Scientist: The target is a tail protein from Kiloniella, possibly just one domain of it. The site is a helix and the loops beside it.

Target sequence: MAKESGVKVILKVGDGADPEAFNDLSGQKDTRMSGAANAVDVSDKTTGGWGSTLPGTRNMTVTSSGFAVWPDTNGLQILRAHWEAGTNVNCELILNDSGNKYAGAFSITQLDIGGANDGATEYSVTLQNAGQPTYS

Starting minibinder: SRVAEFLARVRAESPALAILARAALERLPPEERRDAMREAARPDLSVDERERRVRRRLREANQ

Here is the predicted structure of the unmutated complex.
Amino acid sequence: MAKESGVKVILKVGDGADPEAFNDLSGQKDTRMSGAANAVDVSDKTTGGWGSTLPGTRNMTVTSSGFAVWPDTNGLQILRAHWEAGTNVNCELILNDSGNKYAGAFSITQLDIGGANDGATEYSVTLQNAGQPTYS
Amino acid sequence: SRVAEFLARVRAESPALAILARAALERLPPEERRDAMREAARPDLSVDERERRVRRRLREANQ
Repeated sequence: MAKESGVKVILKVGDGADPEAFNDLSGQKDTRMSGAANAVDVSDKTTGGWGSTLPGTRNMTVTSSGFAVWPDTNGLQILRAHWEAGTNVNCELILNDSGNKYAGAFSITQLDIGGANDGATEYSVTLQNAGQPTYS
Repeated sequence: SRVAEFLARVRAESPALAILARAALERLPPEERRDAMREAARPDLSVDERERRVRRRLREANQ
């Protein structure tokens, strides 16, 4: 039974090339992946007043934050351009040191860039799956 | 294809500009699409200025 220390999720963004290259965000500090399913209510009289559900539509939310290292041509600039264009970005989410990952298209639902008190600029981005991510 | 080659050339200068140019190809009407591509390829403008112009055209099309 192996532990993957630190729950080290790395967000990489695709550059749209053929073949597509995926690069880290410079300054990435914290990335989290959260999977959820909408509950489908299948309750009936036999449940005795308790709800009964089955898993419905599954979704994946990714959040990533860190320092905004400008220009970050193959990282933050790609995300900014997709946000501005309203287009999805291909991403890889590297889950461990072995390189296991989820890959797929994501929509950008929030992109924040702001200054820190010490003069360093920070980023925060939220991504939502735009279709089924593929595990490998 | 010629579109893929165009986008590859633009991407070599700026992945961000290529993303905007691709969005313009996908979303704008043909005459506006041509204008946006011309602006993305303007050698007399900086990449930042080209991005700004293509972005403006995309925003106007969504109004």

Colleague: All structures and binding outcomes here are computed, not measured. The target's helix presents Q77, I78, R80, A81, H82, E84 and A85, and its loops add D15, G16, A17, T73, N74, G86 and T87. The binder meets them with helices 1, 2 and 4.

Scientist: The binder's P43 sits in a loop, with no steady target contact. Does P43K damage the interface?

Colleague: No, binding likely holds. The lysine also stays clear of the target, and the starting design remains the best design so far.

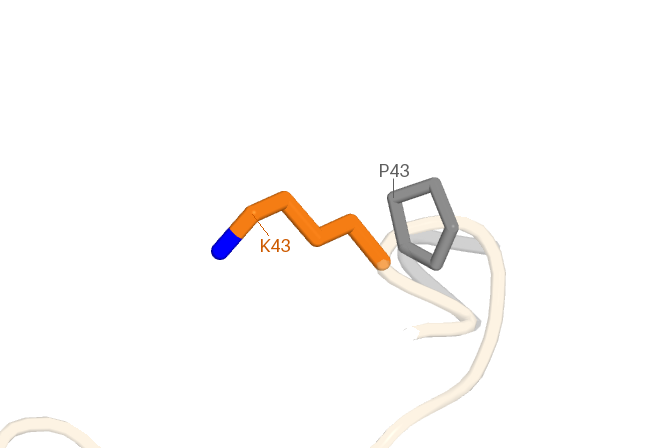
P43K, with no target residue close enough to draw; close-ups show old side chains in gray, new ones in orange and target residues in blue. These views use one predicted model apiece and draw its polar contacts as dashes; the discussion ignores those that don't recur across predictions.

Scientist: In binder helix 2, A23 grazes the target's A85 and T87. In helix 4, R55 lies against the target's E84 and forms a salt bridge with it, near the like-charged R80. Is A23P/R55K expected to increase affinity?

Colleague: No, little change is expected, so neither is kept. P23 grazes the same residues, and K55 keeps the salt bridge, which may explain the tolerance. The binder's L20 gains contact with A81 and E84, while its R27 loses a hydrogen bond to the backbone of A85.

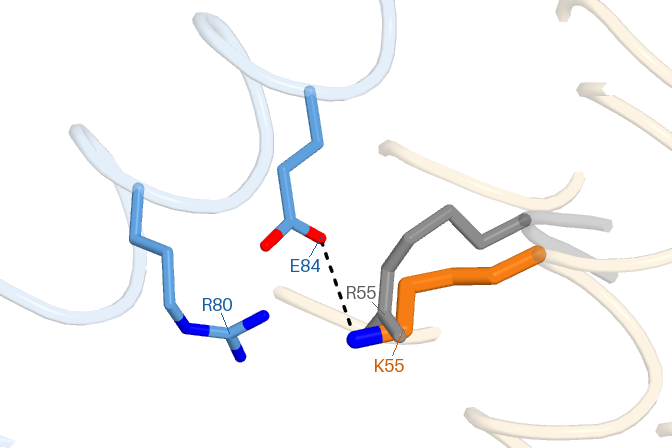
R55K beside target R80 and E84.

Scientist: Also in binder helix 2, I19 nestles against the target's I78, A81 and H82. What would you expect from I19Y/R27A, which changes both it and that hydrogen-bonding arginine?

Colleague: Expect much weaker binding, with no reliable bound arrangement. Tyrosine may be too bulky there, though the two mutations can't be separated.

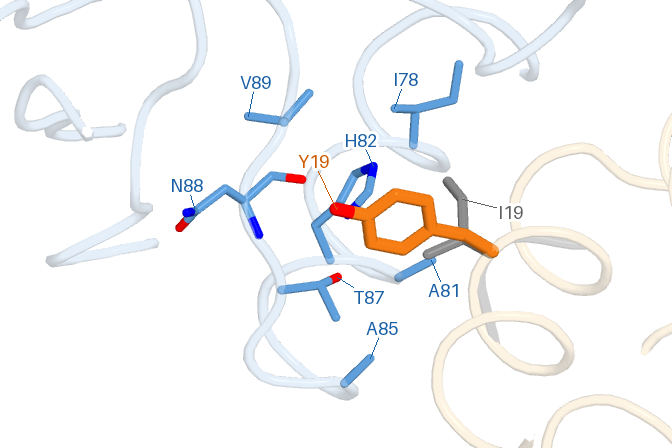
I19Y laid onto the earlier design's pose, with target I78, A81, H82 and A85.

Scientist: Is I19E alone, at that same patch, bad news for binding?

Colleague: Yes, very bad news in the prediction, which finds no convincing complex. Burying a charge against the nonpolar I78 and A81 is probably costly.

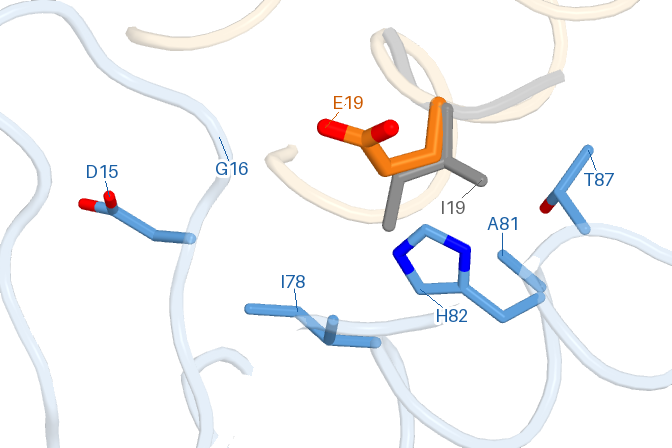
I19E near target I78, A81 and H82.

Scientist: P15, in binder helix 2, rests on the target's T73 and I78. Does P15N damage the interface?

Colleague: Yes, binding likely suffers badly, and the binder's placement becomes uncertain. Proline's rigid, nonpolar ring probably suits I78 better than a polar amide does.

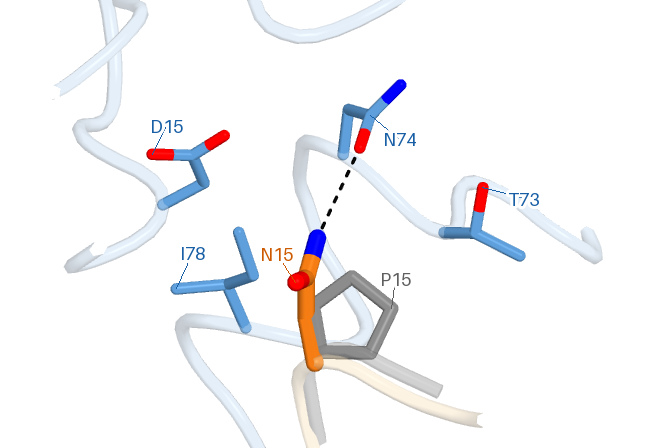
P15N near target T73, N74 and I78.

Scientist: Is I19N, putting an uncharged side chain by I78, A81 and H82, expected to increase affinity?

Colleague: No, a large decrease is expected, with no dependable docking. That suggests polarity is unwelcome here even without a charge.

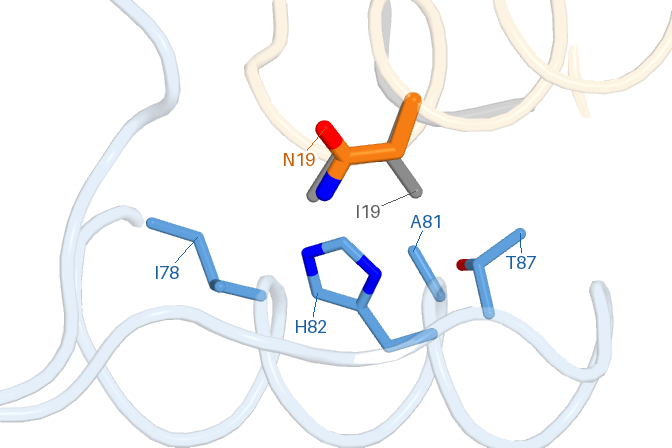
I19N laid onto the earlier design's pose, with target I78, A81 and H82.

Scientist: Neither R2 in binder helix 1 nor D48 in helix 4 has a steady target contact. What would you expect from R2P/D48E?

Colleague: Expect roughly unchanged binding. The replacements don't engage the target either, and they aren't carried forward.

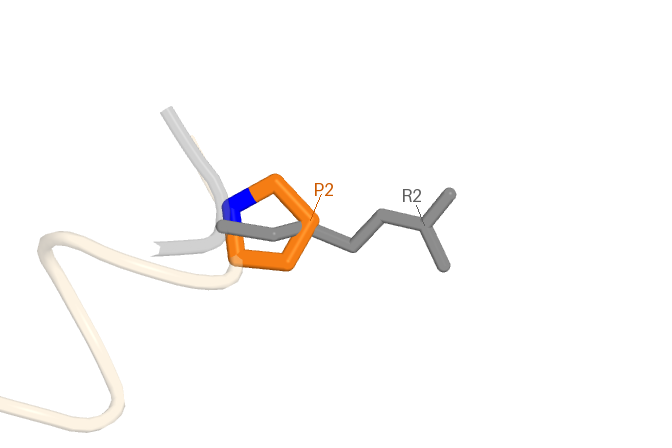
R2P, with no target residue close enough to draw.

Scientist: E51, in binder helix 4, forms a salt bridge with the target's R80. Is A23N/E51R, which also alters the light touch on A85 and T87, bad news?

Colleague: Yes, predicted binding falls sharply and no trustworthy complex emerges. R51 would repel R80, a plausible cause, but N23 may contribute.

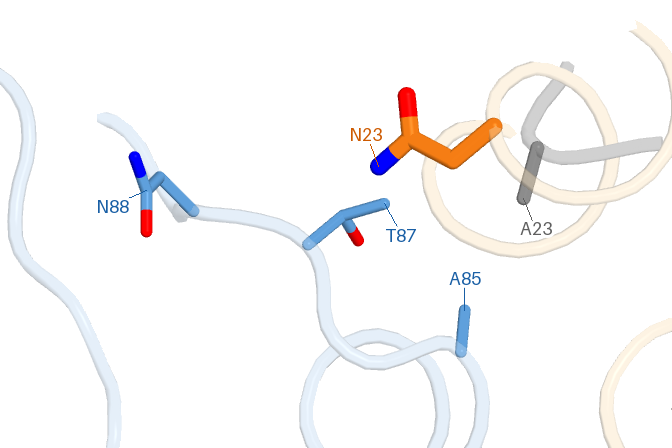
A23N laid onto the earlier design's pose, with target A85, T87 and N88.

Scientist: Does I19Q, offering a longer amide to I78, A81 and H82, damage the interface?

Colleague: Yes, binding likely suffers greatly, and the docking is again unreliable. Extra reach apparently cannot replace isoleucine's hydrophobic surface.

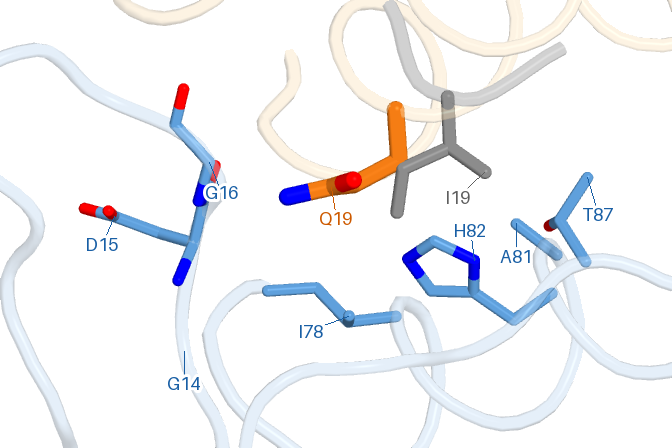
I19Q near target I78, A81 and H82.

Scientist: L20, in binder helix 2, leans on the target's A85. Is L20G/E51R, which also changes R80's partner, expected to increase affinity?

Colleague: No, a steep decrease is expected, without a credible bound structure. Both E51R variants fare badly, consistent with repulsion, but glycine also removes a nonpolar side chain and can loosen a helix.

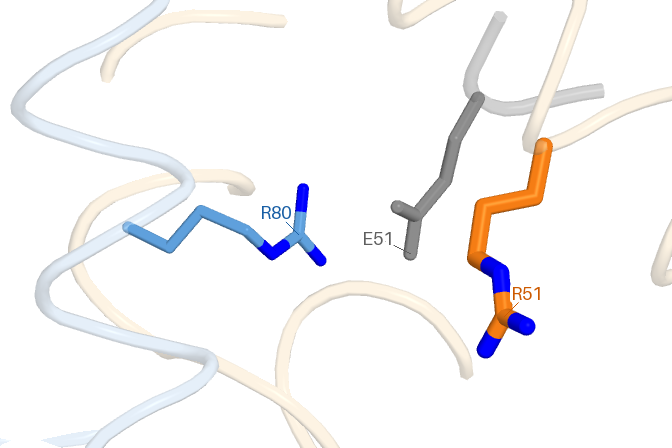
E51R laid onto the earlier design's pose, with target R80.

Scientist: R11, in binder helix 1, hydrogen-bonds to the backbone of the target's D15 and G16 and lies along G16 and A17. What about R11K/P15Q, which also replaces the proline on T73 and I78?

Colleague: Expect far weaker binding, with no settled placement. Q15 may share asparagine's problem, so this says little about lysine itself.

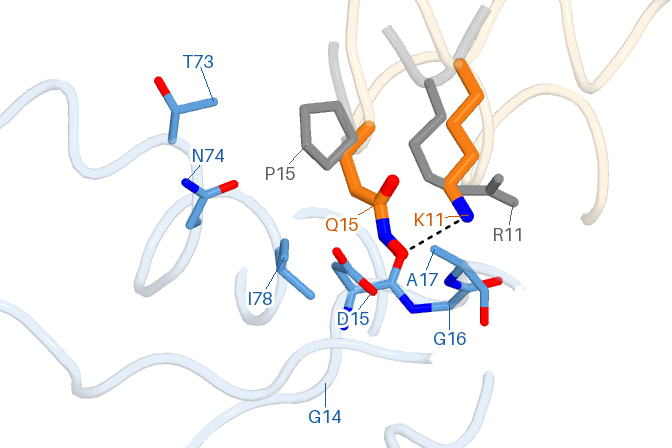
R11K/P15Q near target D15, G16, T73 and I78.

Scientist: Is R11W alone, against that D15 to A17 loop, bad news?

Colleague: Yes, the predicted loss is large and the binding mode unclear. Tryptophan probably cannot reproduce arginine's hydrogen bonds, and its rigid bulk may fit the loop poorly.

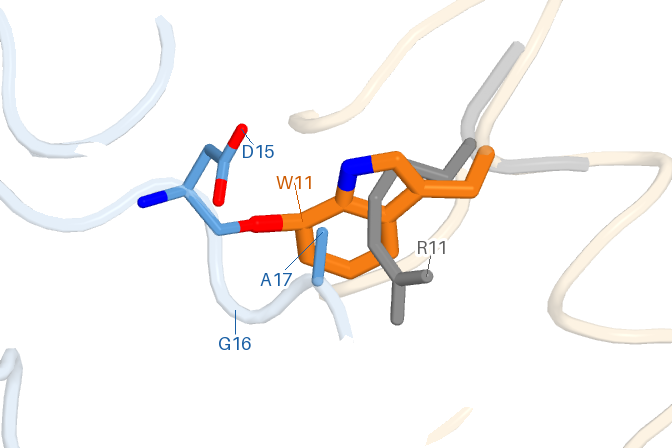
R11W near target D15, G16 and A17.

Scientist: A16, in binder helix 2, touches the target's Q77. Does R11E/A16Y, changing both that and the loop contact, damage the interface?

Colleague: Yes, binding likely suffers severely, leaving no believable complex. Glutamate cannot donate those hydrogen bonds and tyrosine may crowd Q77; either could be responsible.

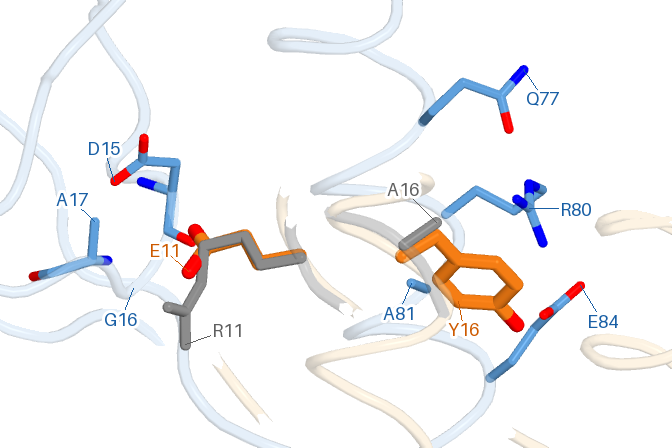
R11E/A16Y laid onto the earlier design's pose, with target D15, G16, Q77 and R80.

Scientist: Is R11L/I19A, altering the contacts with both the loop and the I78 patch, expected to increase affinity?

Colleague: No, a large decrease is expected, and the docking is doubtful. Leucine offers no side-chain hydrogen bonds, and alanine probably leaves a gap, though their shares are unknown.

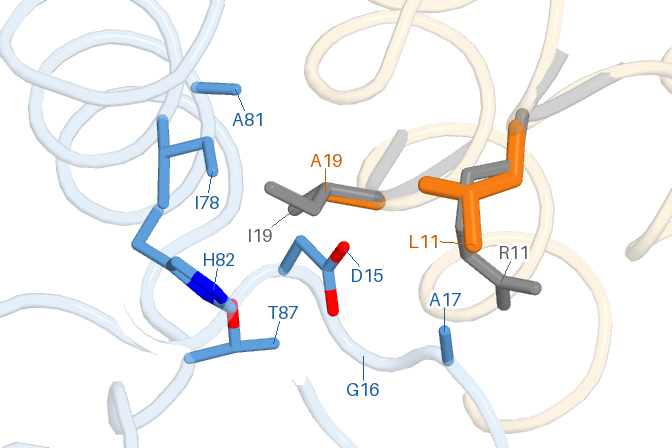
R11L/I19A laid onto the earlier design's pose, with target D15, G16, I78 and H82.

Scientist: What would you expect from I19L/R27S, at the I78 patch and the hydrogen bond to A85?

Colleague: Much weaker binding, probably, with no firm placement. A23P/R55K loses that hydrogen bond at no apparent cost, so leucine's different branching is a suspect, but S27 isn't ruled out.

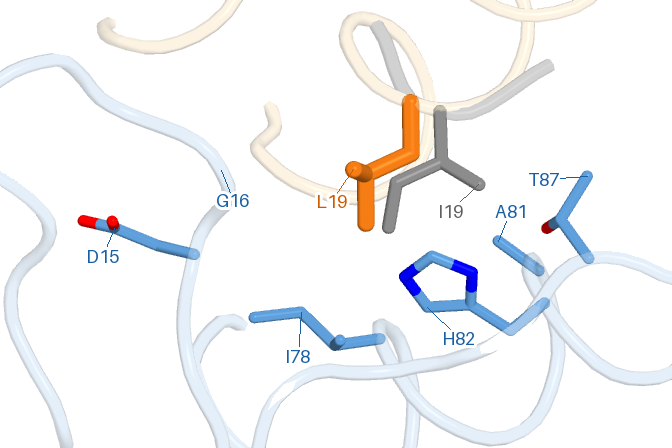
I19L near target I78, A81 and H82.

Scientist: Is R11P/R55Y, replacing the arginines that meet the loop and E84, bad news?

Colleague: Yes, predicted binding is weaker, though the drop is smaller. P11 loses the loop, while the binder's P15 picks up the target's D15. Y55 touches E84 without a salt bridge. Either loss could matter, but the surviving complex suggests that missing hydrogen bonds don't wholly explain R11W.

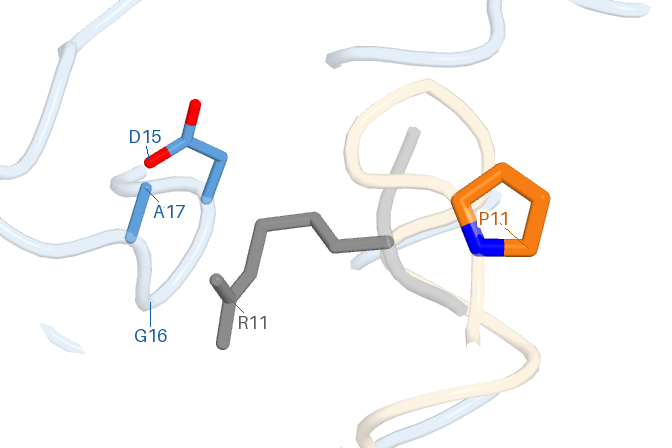
R11P near target D15, G16 and A17.

Scientist: R34, in binder helix 3, makes no steady target contact. Does R34E damage the interface?

Colleague: No, it likely benefits binding, and this variant becomes the best design so far. E34 doesn't engage the target either. The binder's L20 gains contact with A81, and R55 keeps its salt bridge but stops lying against E84. These shifts don't clearly explain the gain; easing repulsion within the arginine-rich binder is one possibility.

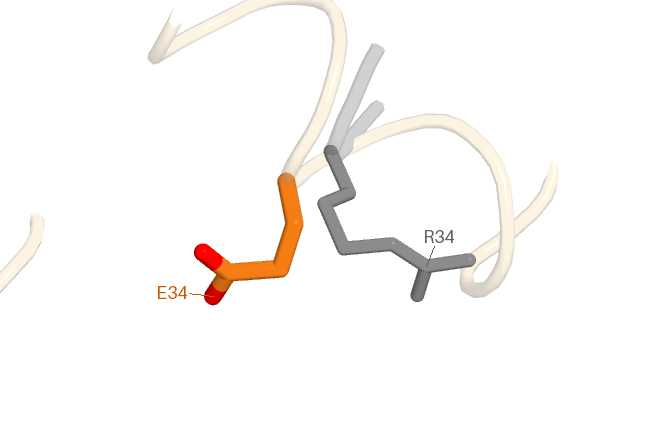
R34E, with no target residue close enough to draw.

Scientist: With R34E in place, D48 still has no steady contact, and R55 pairs with the target's E84 near R80. Is D48E/R55K expected to increase affinity?

Colleague: Yes, an increase is expected, and both are kept. E48 stays off the target and K55 preserves the salt bridge, so the contacts offer no explanation. Each appeared earlier in a neutral pair, and neither can take the credit alone.

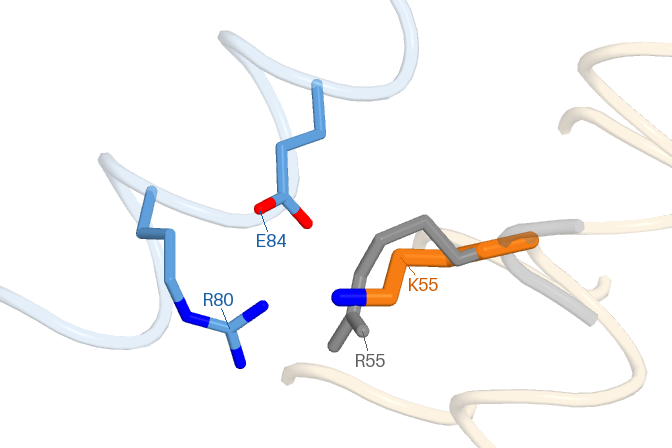
R55K beside target R80 and E84.

Scientist: Which design is best overall?

Colleague: The one carrying R34E/D48E/R55K, with a confidently modelled interface and far better predicted binding than the start.

Final sequence: SRVAEFLARVRAESPALAILARAALERLPPEEREDAMREAARPDLSVEERERRVKRRLREANQ

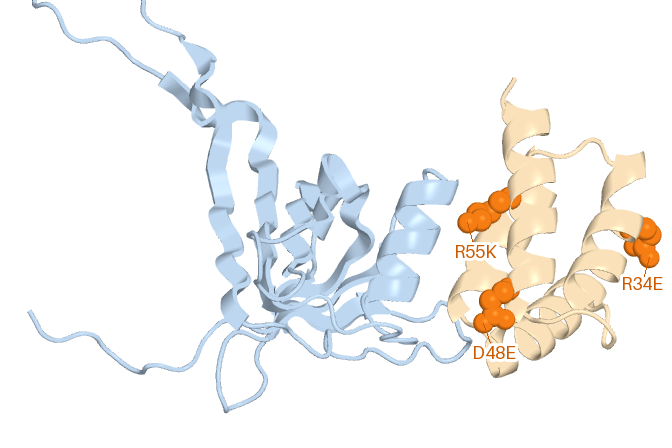
The final complex, with the target pale blue, the binder pale orange and the side chains that differ from the start as orange spheres.

Scientist: So what does this target want from a binder?

Colleague: The predictions favor a close nonpolar fit along its helix: binder P15 on T73 and I78, and I19 on I78, A81 and H82. In the final model, the binder's A16 meets Q77, L20 meets A81, L58 meets A85, and R27 hydrogen-bonds to the backbone of A85.

Around that core, they favor arginine at binder position 11 for the backbone of D15 and G16. They also favor an acid at 51 facing R80 and a base at 55 facing E84, although that evidence comes from paired mutations. Away from the interface, they favor glutamate at 34.

They argue most clearly against polar replacements at 15 or 19 and tryptophan at 11, and more tentatively against resizing or reshaping I19 or placing a positive charge at 51.